Client: The target is an ABM domain-containing protein from Corallococcus.

Target sequence: MEQAARERITLVEVLERTAPFPVFTATVQAAVQRLESEGVSSLLSIQFHARPDDTEVGVVITFADSRQVMEHIRRISSWPEFKALLGVAKPVDVRVYGRLGEEAQAWLRTMNVVSKVFESPVAGFVR

Starting minibinder: MSREEKAEEILSIIVALAVAIAETDDEEDAGDFRDIARIQVRLYRKVKGGDLDREEVRRRIKEDFPELSDEEVDEVVDLLFEVAS

Folding the sequences together gives this model.
């Protein structure tokens, strides 16, 4: 069995906003607020960027490894903030950076929005 | 961010959710928005150190949703305070 190595996973997502901008913004802010206040350790960072005159939403999410992706999904699945988010936006495209384990790959395939997987790191750093 | 600035941010969230509840036809979505709004109201009270003020809420709805008529604003205010009760 190969030695498990922690390999950071980054998801770069594009969403289509399906609700008025203020409602979308409030829903996202409430979700992010809960993630931050509960100290969700499975998630290293999450950033949403959007504009009022555009339905395209950019999201960047970083996890410590593939297991943490699945732990995150299971944790938020019952949250009203997460459920409400599904009512104000839908995923259009997901690009994956890092090597996902089988469970996470299977989950993302059910969404049918993964356009590209970049699993081999070349170079980089974080300050 | 100061407590005042944080309280203002939470108030903006509460107001937008109240409008969403009023405008949403889907009962499940409306229920989800109500659940979030109740949580945000509890947080607002904690951060603000006081309760929601009806005149402040009305002013914020008009500011953030200038397209709403006076009657629509009044309905949203009533709805928000019903959720907060």
């Amino acid at each position: 069995m190969e030695q498990a190595a922690r390999e950071r996973i980054t998801l770069v997502e594009v969403l289509e906003r399906t609700a008025p901008f203020p409602v979308f913004t409030a829903t996202v802010q409430a979700a992010v607020q809960r993630l931050e206040s509960e100290g969700v350790s499975s998630l290293l960072s999450i950033q949403f960027h959007a504009r009022p005159d555009d339905t395209e939403v950019g999201v960047v999410i970083t996890f410590a490894d593939s297991r943490q992706v699945m732990e995150h999904i299971r944790r938020i699945s019952s949250w009203p903030e997460f459920k409400a988010l599904l009512g104000v936006a839908k995923p259009v495209d997901v690009r994956v950076y890092g090597r996902l384990g089988e469970e996470a790959q299977a989950w993302l395939r059910t969404m049918n929005v993964v356009s590209k997987v970049f699993e081999s790191p070349v170079a980089g750093f974080v300050r | 961010m100061s407590r005042e600035e944080k309280a203002e941010e939470i108030l903006s969230i509460i107001v937008a959710l109240a409008v969403a509840i009023a405008e949403t036809d889907d009962e499940e979505d409306a229920g989800d928005f109500r659940d979030i709004a109740r949580i945000q109201v509890r947080l607002y009270r904690k951060v603000k150190g006081g309760d929601l003020d009806r005149e402040e809420v009305r002013r914020r709805i008009k500011e953030d949703f200038p397209e709403l008529s006076d009657e629509e604003v009044d309905e949203v205010v009533d709805l928000l305070f019903e959720v907060a009760s």

Consultant: Every structure and outcome here is a computational prediction, not a measurement.

Client: What does E9F do in the binder's first helix?

Consultant: It comes out behind the start in the prediction. E9 has no consistent target partner, and with phenylalanine the binder cannot be placed reliably, so the contacts don't explain the loss. The start remains the baseline.

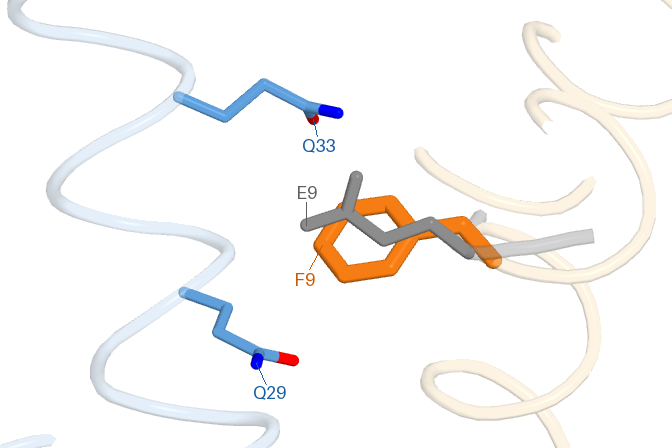
E9F near target Q29 and Q33, with the old side chain gray, the new one orange and target residues blue. Here and below, any dashes link polar atoms that lie close in one sampled model; only those that persist from model to model count as bonds in the text.

Client: And F33I with I36R, in the second helix?

Consultant: The pair is predicted to destabilize the complex. Binder F33 rests on target A84 and V88, and I36 on target P80 and E81. The mutant has no dependable binding position, perhaps because losing a ring and adding a charge disturbs that packing.

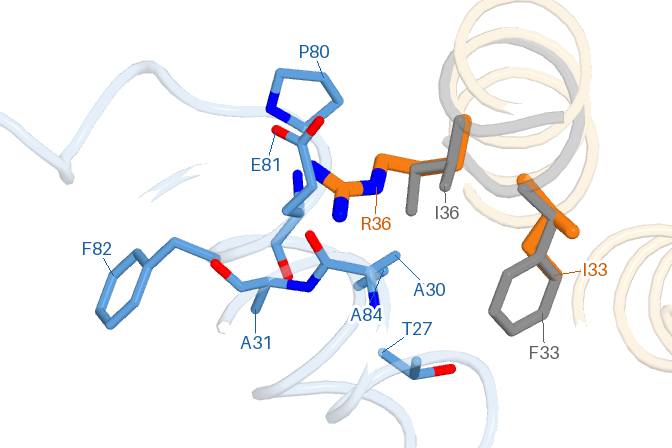
F33I and I36R, with target residues including P80, E81 and A84.

Client: What about F33S alone?

Consultant: It is less likely to bind, by the model. The mutant's placement is uncertain, but small, polar serine probably cannot cover target A84 and V88 as the ring does.

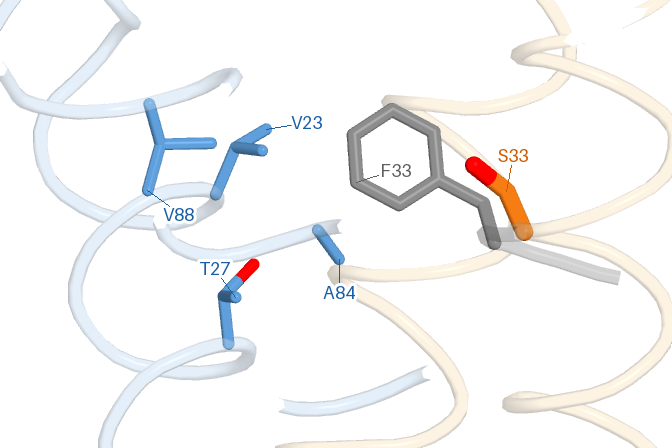
F33S beside target V23, T27, A84 and V88.

Client: How do I10T and L43F fare, one in each helix?

Consultant: They fall behind in the prediction. Binder L43 lies against target Q33, which I10 only grazes. The new contacts are unresolved, and either the added polarity or the added bulk could be responsible.

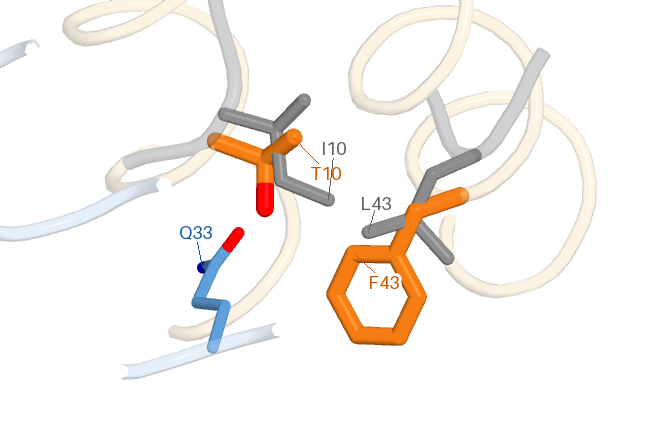
I10T and L43F around target Q33.

Client: What happens with Q40M, in the second helix?

Consultant: The change is predicted to be damaging. Binder Q40 hydrogen-bonds to target Q33. Methionine has similar reach but no amide, which may be why the mutant finds no clear binding position.

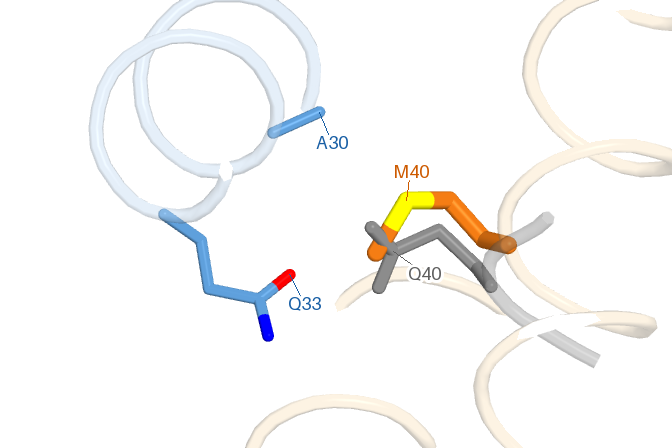
Q40M with target A30 and Q33.

Client: And I36Y?

Consultant: By the model, this mutant is less likely to bind. Isoleucine fits against target P80 and E81, while the tyrosine version cannot be positioned with confidence. The site may prefer a compact, nonpolar side chain.

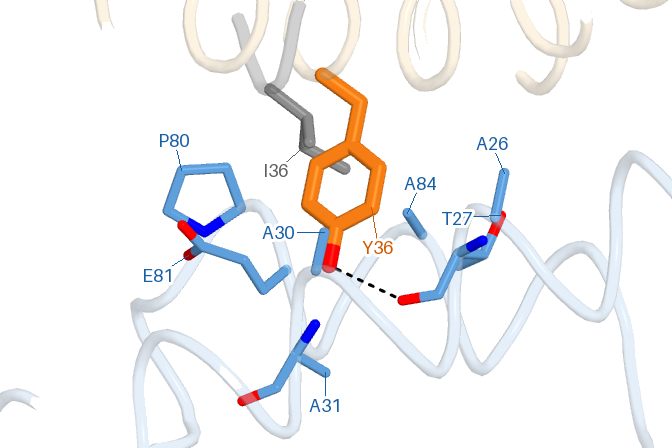
I36Y among target residues including A30, P80 and E81.

Client: Suppose I13L, in the first helix, comes with L43Y?

Consultant: That comes out behind in the prediction. Binder I13 contacts target A26 and Q29, and L43 meets target Q33. Reshaping either side chain could spoil the fit, but the mutant's structure is too uncertain to say.

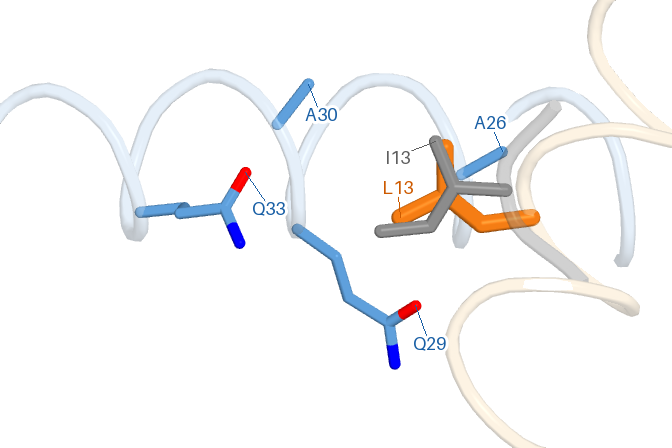
I13L near target A26, Q29, A30 and Q33.

Client: What of I10Y, A16S and F33G together?

Consultant: They are predicted to destabilize the complex, leaving no trustworthy arrangement. Binder I10 only brushes target Q33, as A16 does target P22, V23 and A26. Glycine takes the ring away from target A84 and V88 and tends to loosen helices, making F33G a plausible but unisolated cause.

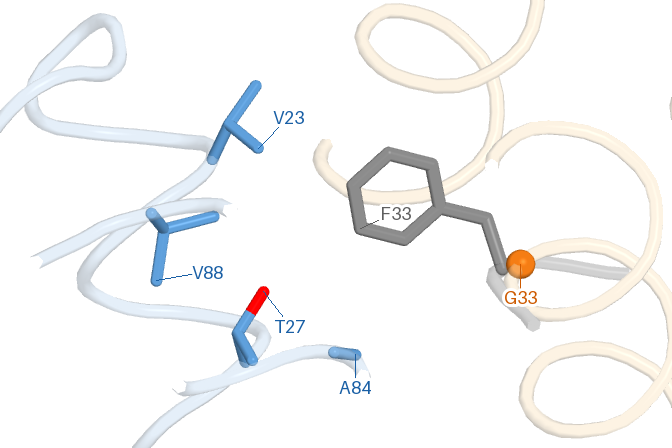
F33G with target V23, T27, A84 and V88.

Client: And I13P, L17V and A20S, all in the first helix?

Consultant: The prediction puts them behind. In the baseline, I13 meets target A26 and Q29, L17 skims target T27, and A20 sits on target V23. The new contacts are unclear, though proline may distort the helix and serine may suit a nonpolar contact poorly. The start is still the baseline.

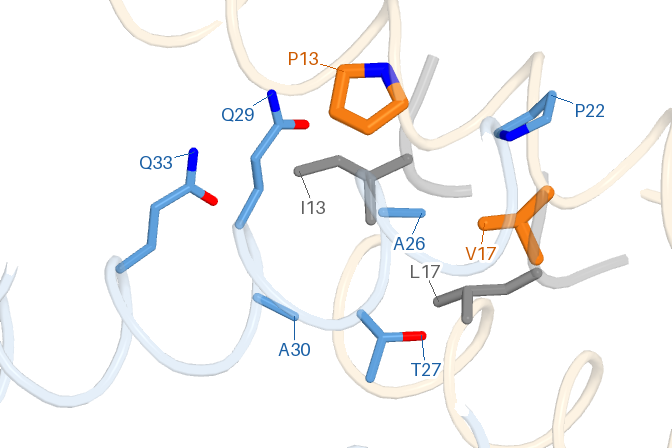
I13P and L17V, with target residues including A26, T27 and Q29.

Client: What if E9F is combined with D29L and D35E in the second helix?

Consultant: This mutant comes out far ahead in the prediction and becomes the baseline. Binder E9 and D29 have no steady partners, whereas F9 lies on target Q29 and L29 covers target A84 and G87. E35 keeps aspartate's contact with target P80, while I13 loses target A26. Leucine plausibly suits that small, uncharged patch better than a carboxylate. E9F alone is predicted to be damaging, so the other changes evidently matter, though their shares are unknown.

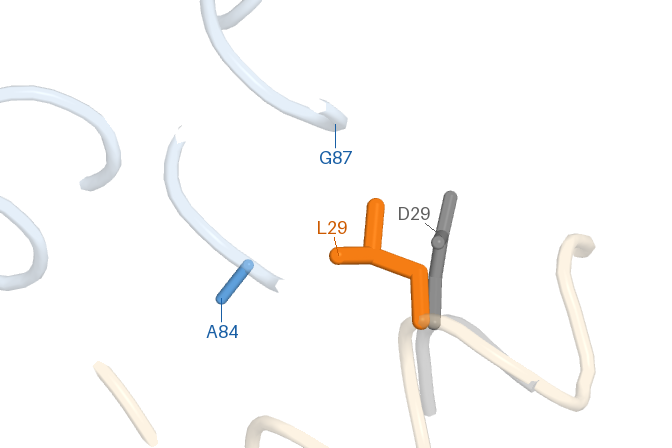
D29L beside target A84 and G87.

Client: From there, what do L29M, E35K and the loop change F65I do?

Consultant: They are predicted to be severely damaging. Binder L29 contacts target A84 and G87, E35 target P80, and F65 target P22. With two nonpolar side chains reshaped and a charge reversed, no reliable interface emerges, and the blame cannot be divided.

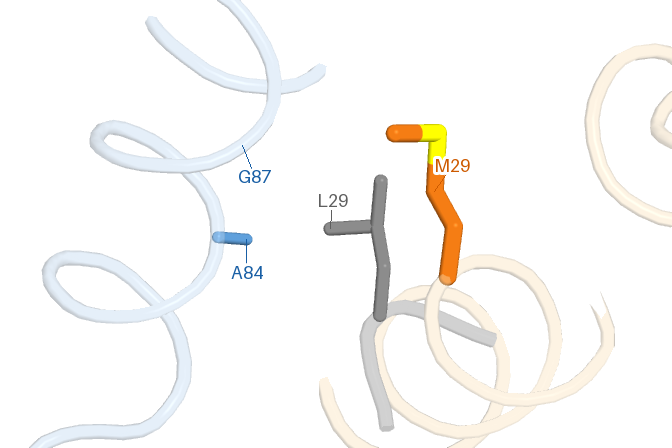
L29M near target A84 and G87.

Client: How about F33L?

Consultant: It is less likely to bind, by the model. The ring presses on target V23, A84 and V88, whereas leucine only just reaches target V23, T27 and A84. Elsewhere, binder F9 shifts from target Q29 to Q33 and I13 gains target A30 and Q33, but L29 loses target G87 and L43 loses target Q33. Being nonpolar seems insufficient without the ring's size and shape.

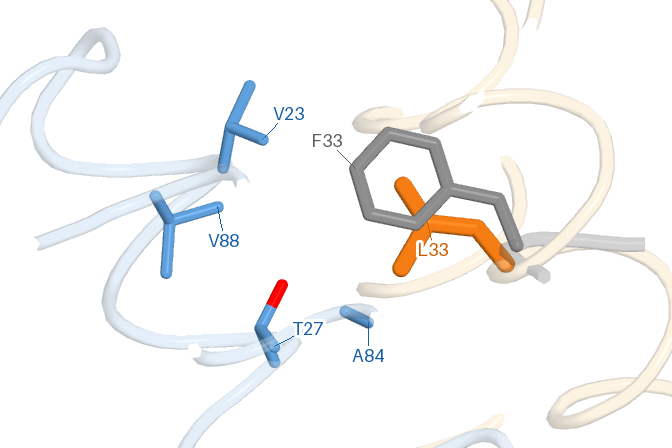
F33L with target V23, T27, A84 and V88.

Client: And L17G, A20G and L29Q?

Consultant: The prediction leaves that mutant far behind, with no settled placement. The glycines remove side chains resting on target A26 and V23 and may weaken the helix, while glutamine puts a polar group where leucine covers target A84 and G87. Any of these could contribute.

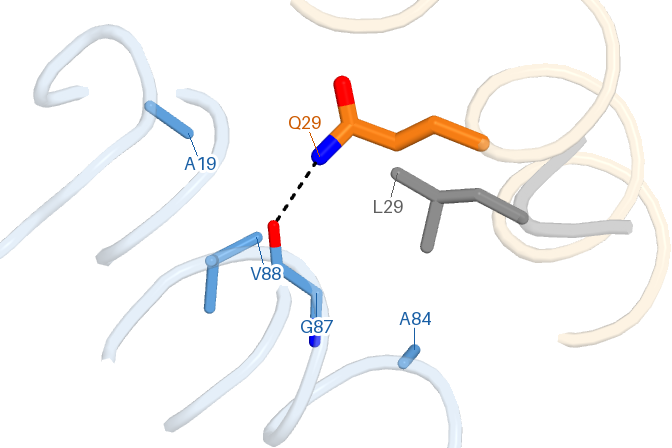
L29Q near target A19, A84, G87 and V88.

Client: What does L17F do?

Consultant: It is predicted to stabilize the complex and joins the baseline. Leucine rests on target A26, while phenylalanine spans target A26, T27 and A30. Those short side chains probably leave room for a broad ring to bury more of the helix surface.

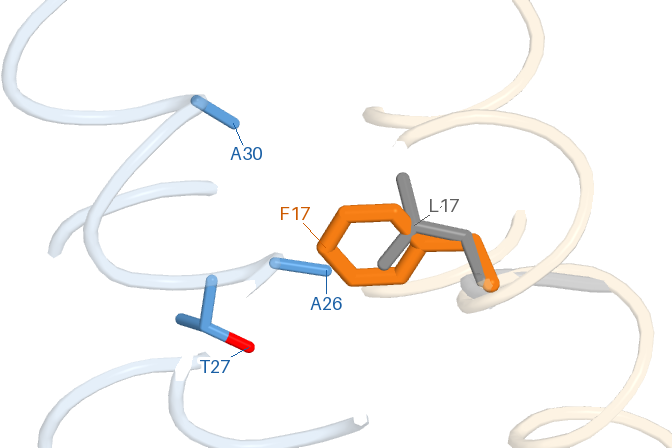
L17F beside target A26, T27 and A30.

Client: And E35A?

Consultant: It comes out behind in the prediction, so E35 stays. Both side chains touch target P80, so the contacts don't explain the difference.

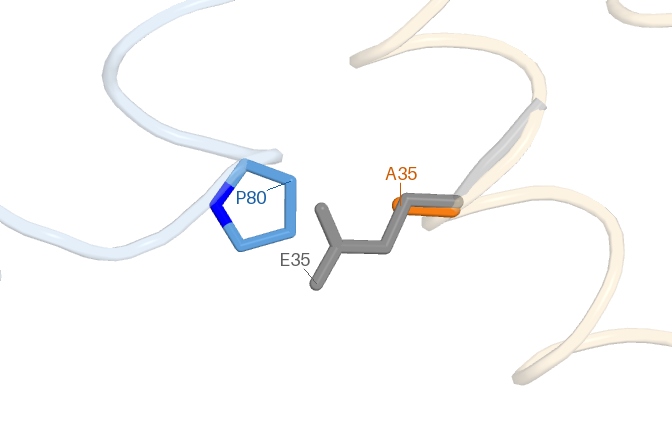
E35A with target P80.

Client: What about A16T in the first helix with I39R in the second?

Consultant: The pair is predicted to be advantageous, and both carry forward. Binder A16 lightly touches target P22 and A26, while T16 settles against both and target V23. I39 merely grazes target P80 and E81, whereas R39 forms salt bridges with target E38 and E81 and lies along target R34. Those bridges may outweigh the repulsion between the arginines. Binder D32 also gains target P80 and A84, and F65 loses target P22. Neither change can be credited separately.

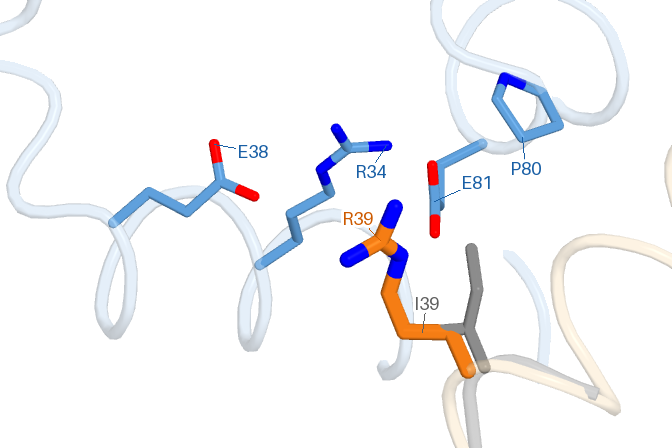
I39R among target R34, E38, P80 and E81.

Client: How does D32T fare, in the second helix?

Consultant: It is predicted to be tolerated, about level with the baseline, which keeps D32. Threonine retains contact with target P80, K83 and A84 but loses the salt bridge to K83. Binder E28 picks up that bridge, F65 regains target P22, and L29 loses target A84.

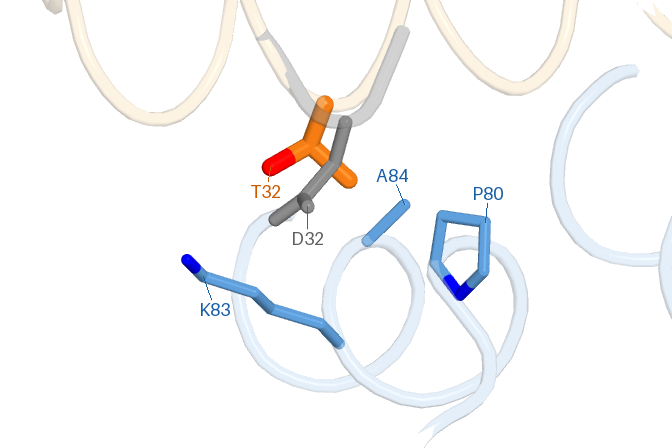
D32T near target P80, K83 and A84.

Client: And D32Q?

Consultant: By the model it is about as likely to bind, so the baseline stands. Glutamine also lies against target P80, K83 and A84, this time with no replacement salt bridge. That suggests the charge here is dispensable.

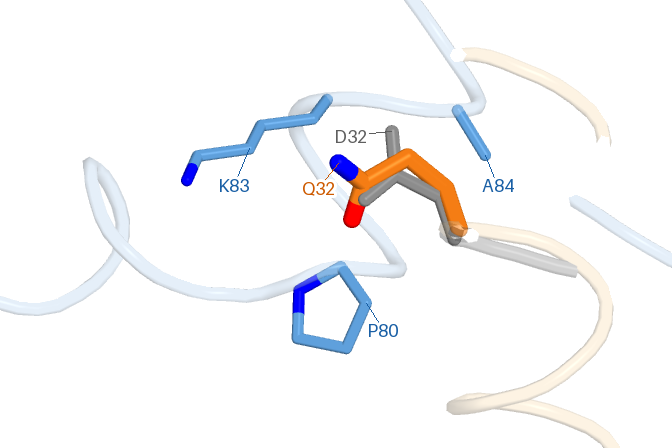
D32Q beside target P80, K83 and A84.

Client: Which design is best overall?

Consultant: The one carrying E9F, A16T, L17F, D29L, D35E and I39R. It comes out far ahead of the start in the prediction, with a confidently modelled interface.

Its sequence: MSREEKAEFILSIIVTFAVAIAETDDEELAGDFREIARRQVRLYRKVKGGDLDREEVRRRIKEDFPELSDEEVDEVVDLLFEVAS

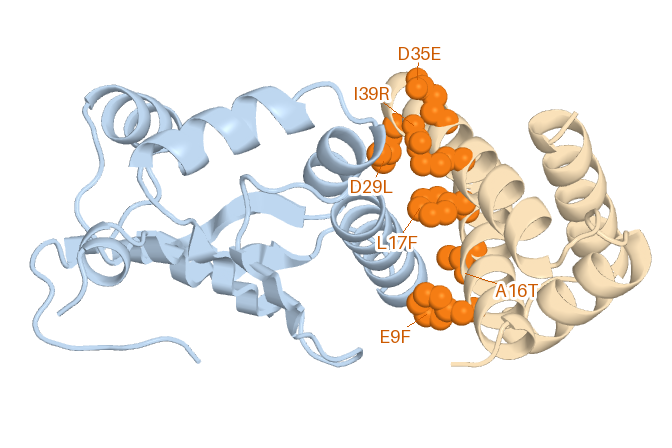
The final complex, with the target pale blue, the binder pale orange and side chains that differ from the start as orange spheres.

Client: So what does this target want from a binder?

Consultant: The predictions favor nonpolar coverage of its helices: phenylalanine at binder position 33 over target V23, A84 and V88, another at 17 over target A26, T27 and A30, and compact isoleucine at 36 against target P80 and E81. Binder L29 on target A84 and G87, F9 on target Q29, and small T16 and A20 around target V23 fit this pattern, though they are supported only by combined changes.

Among polar contacts, the predictions favor binder Q40 hydrogen-bonding to target Q33, with L43 alongside, and glutamate over alanine at 35. They also favor R39, introduced with T16, bridging target E38 and E81. Binder position 32 accepts aspartate, threonine or glutamine. They argue against shrinking binder F33, tyrosine at 36 and methionine at 40, and, less directly, against polar residues at 29 or glycine and proline in the contacting helices.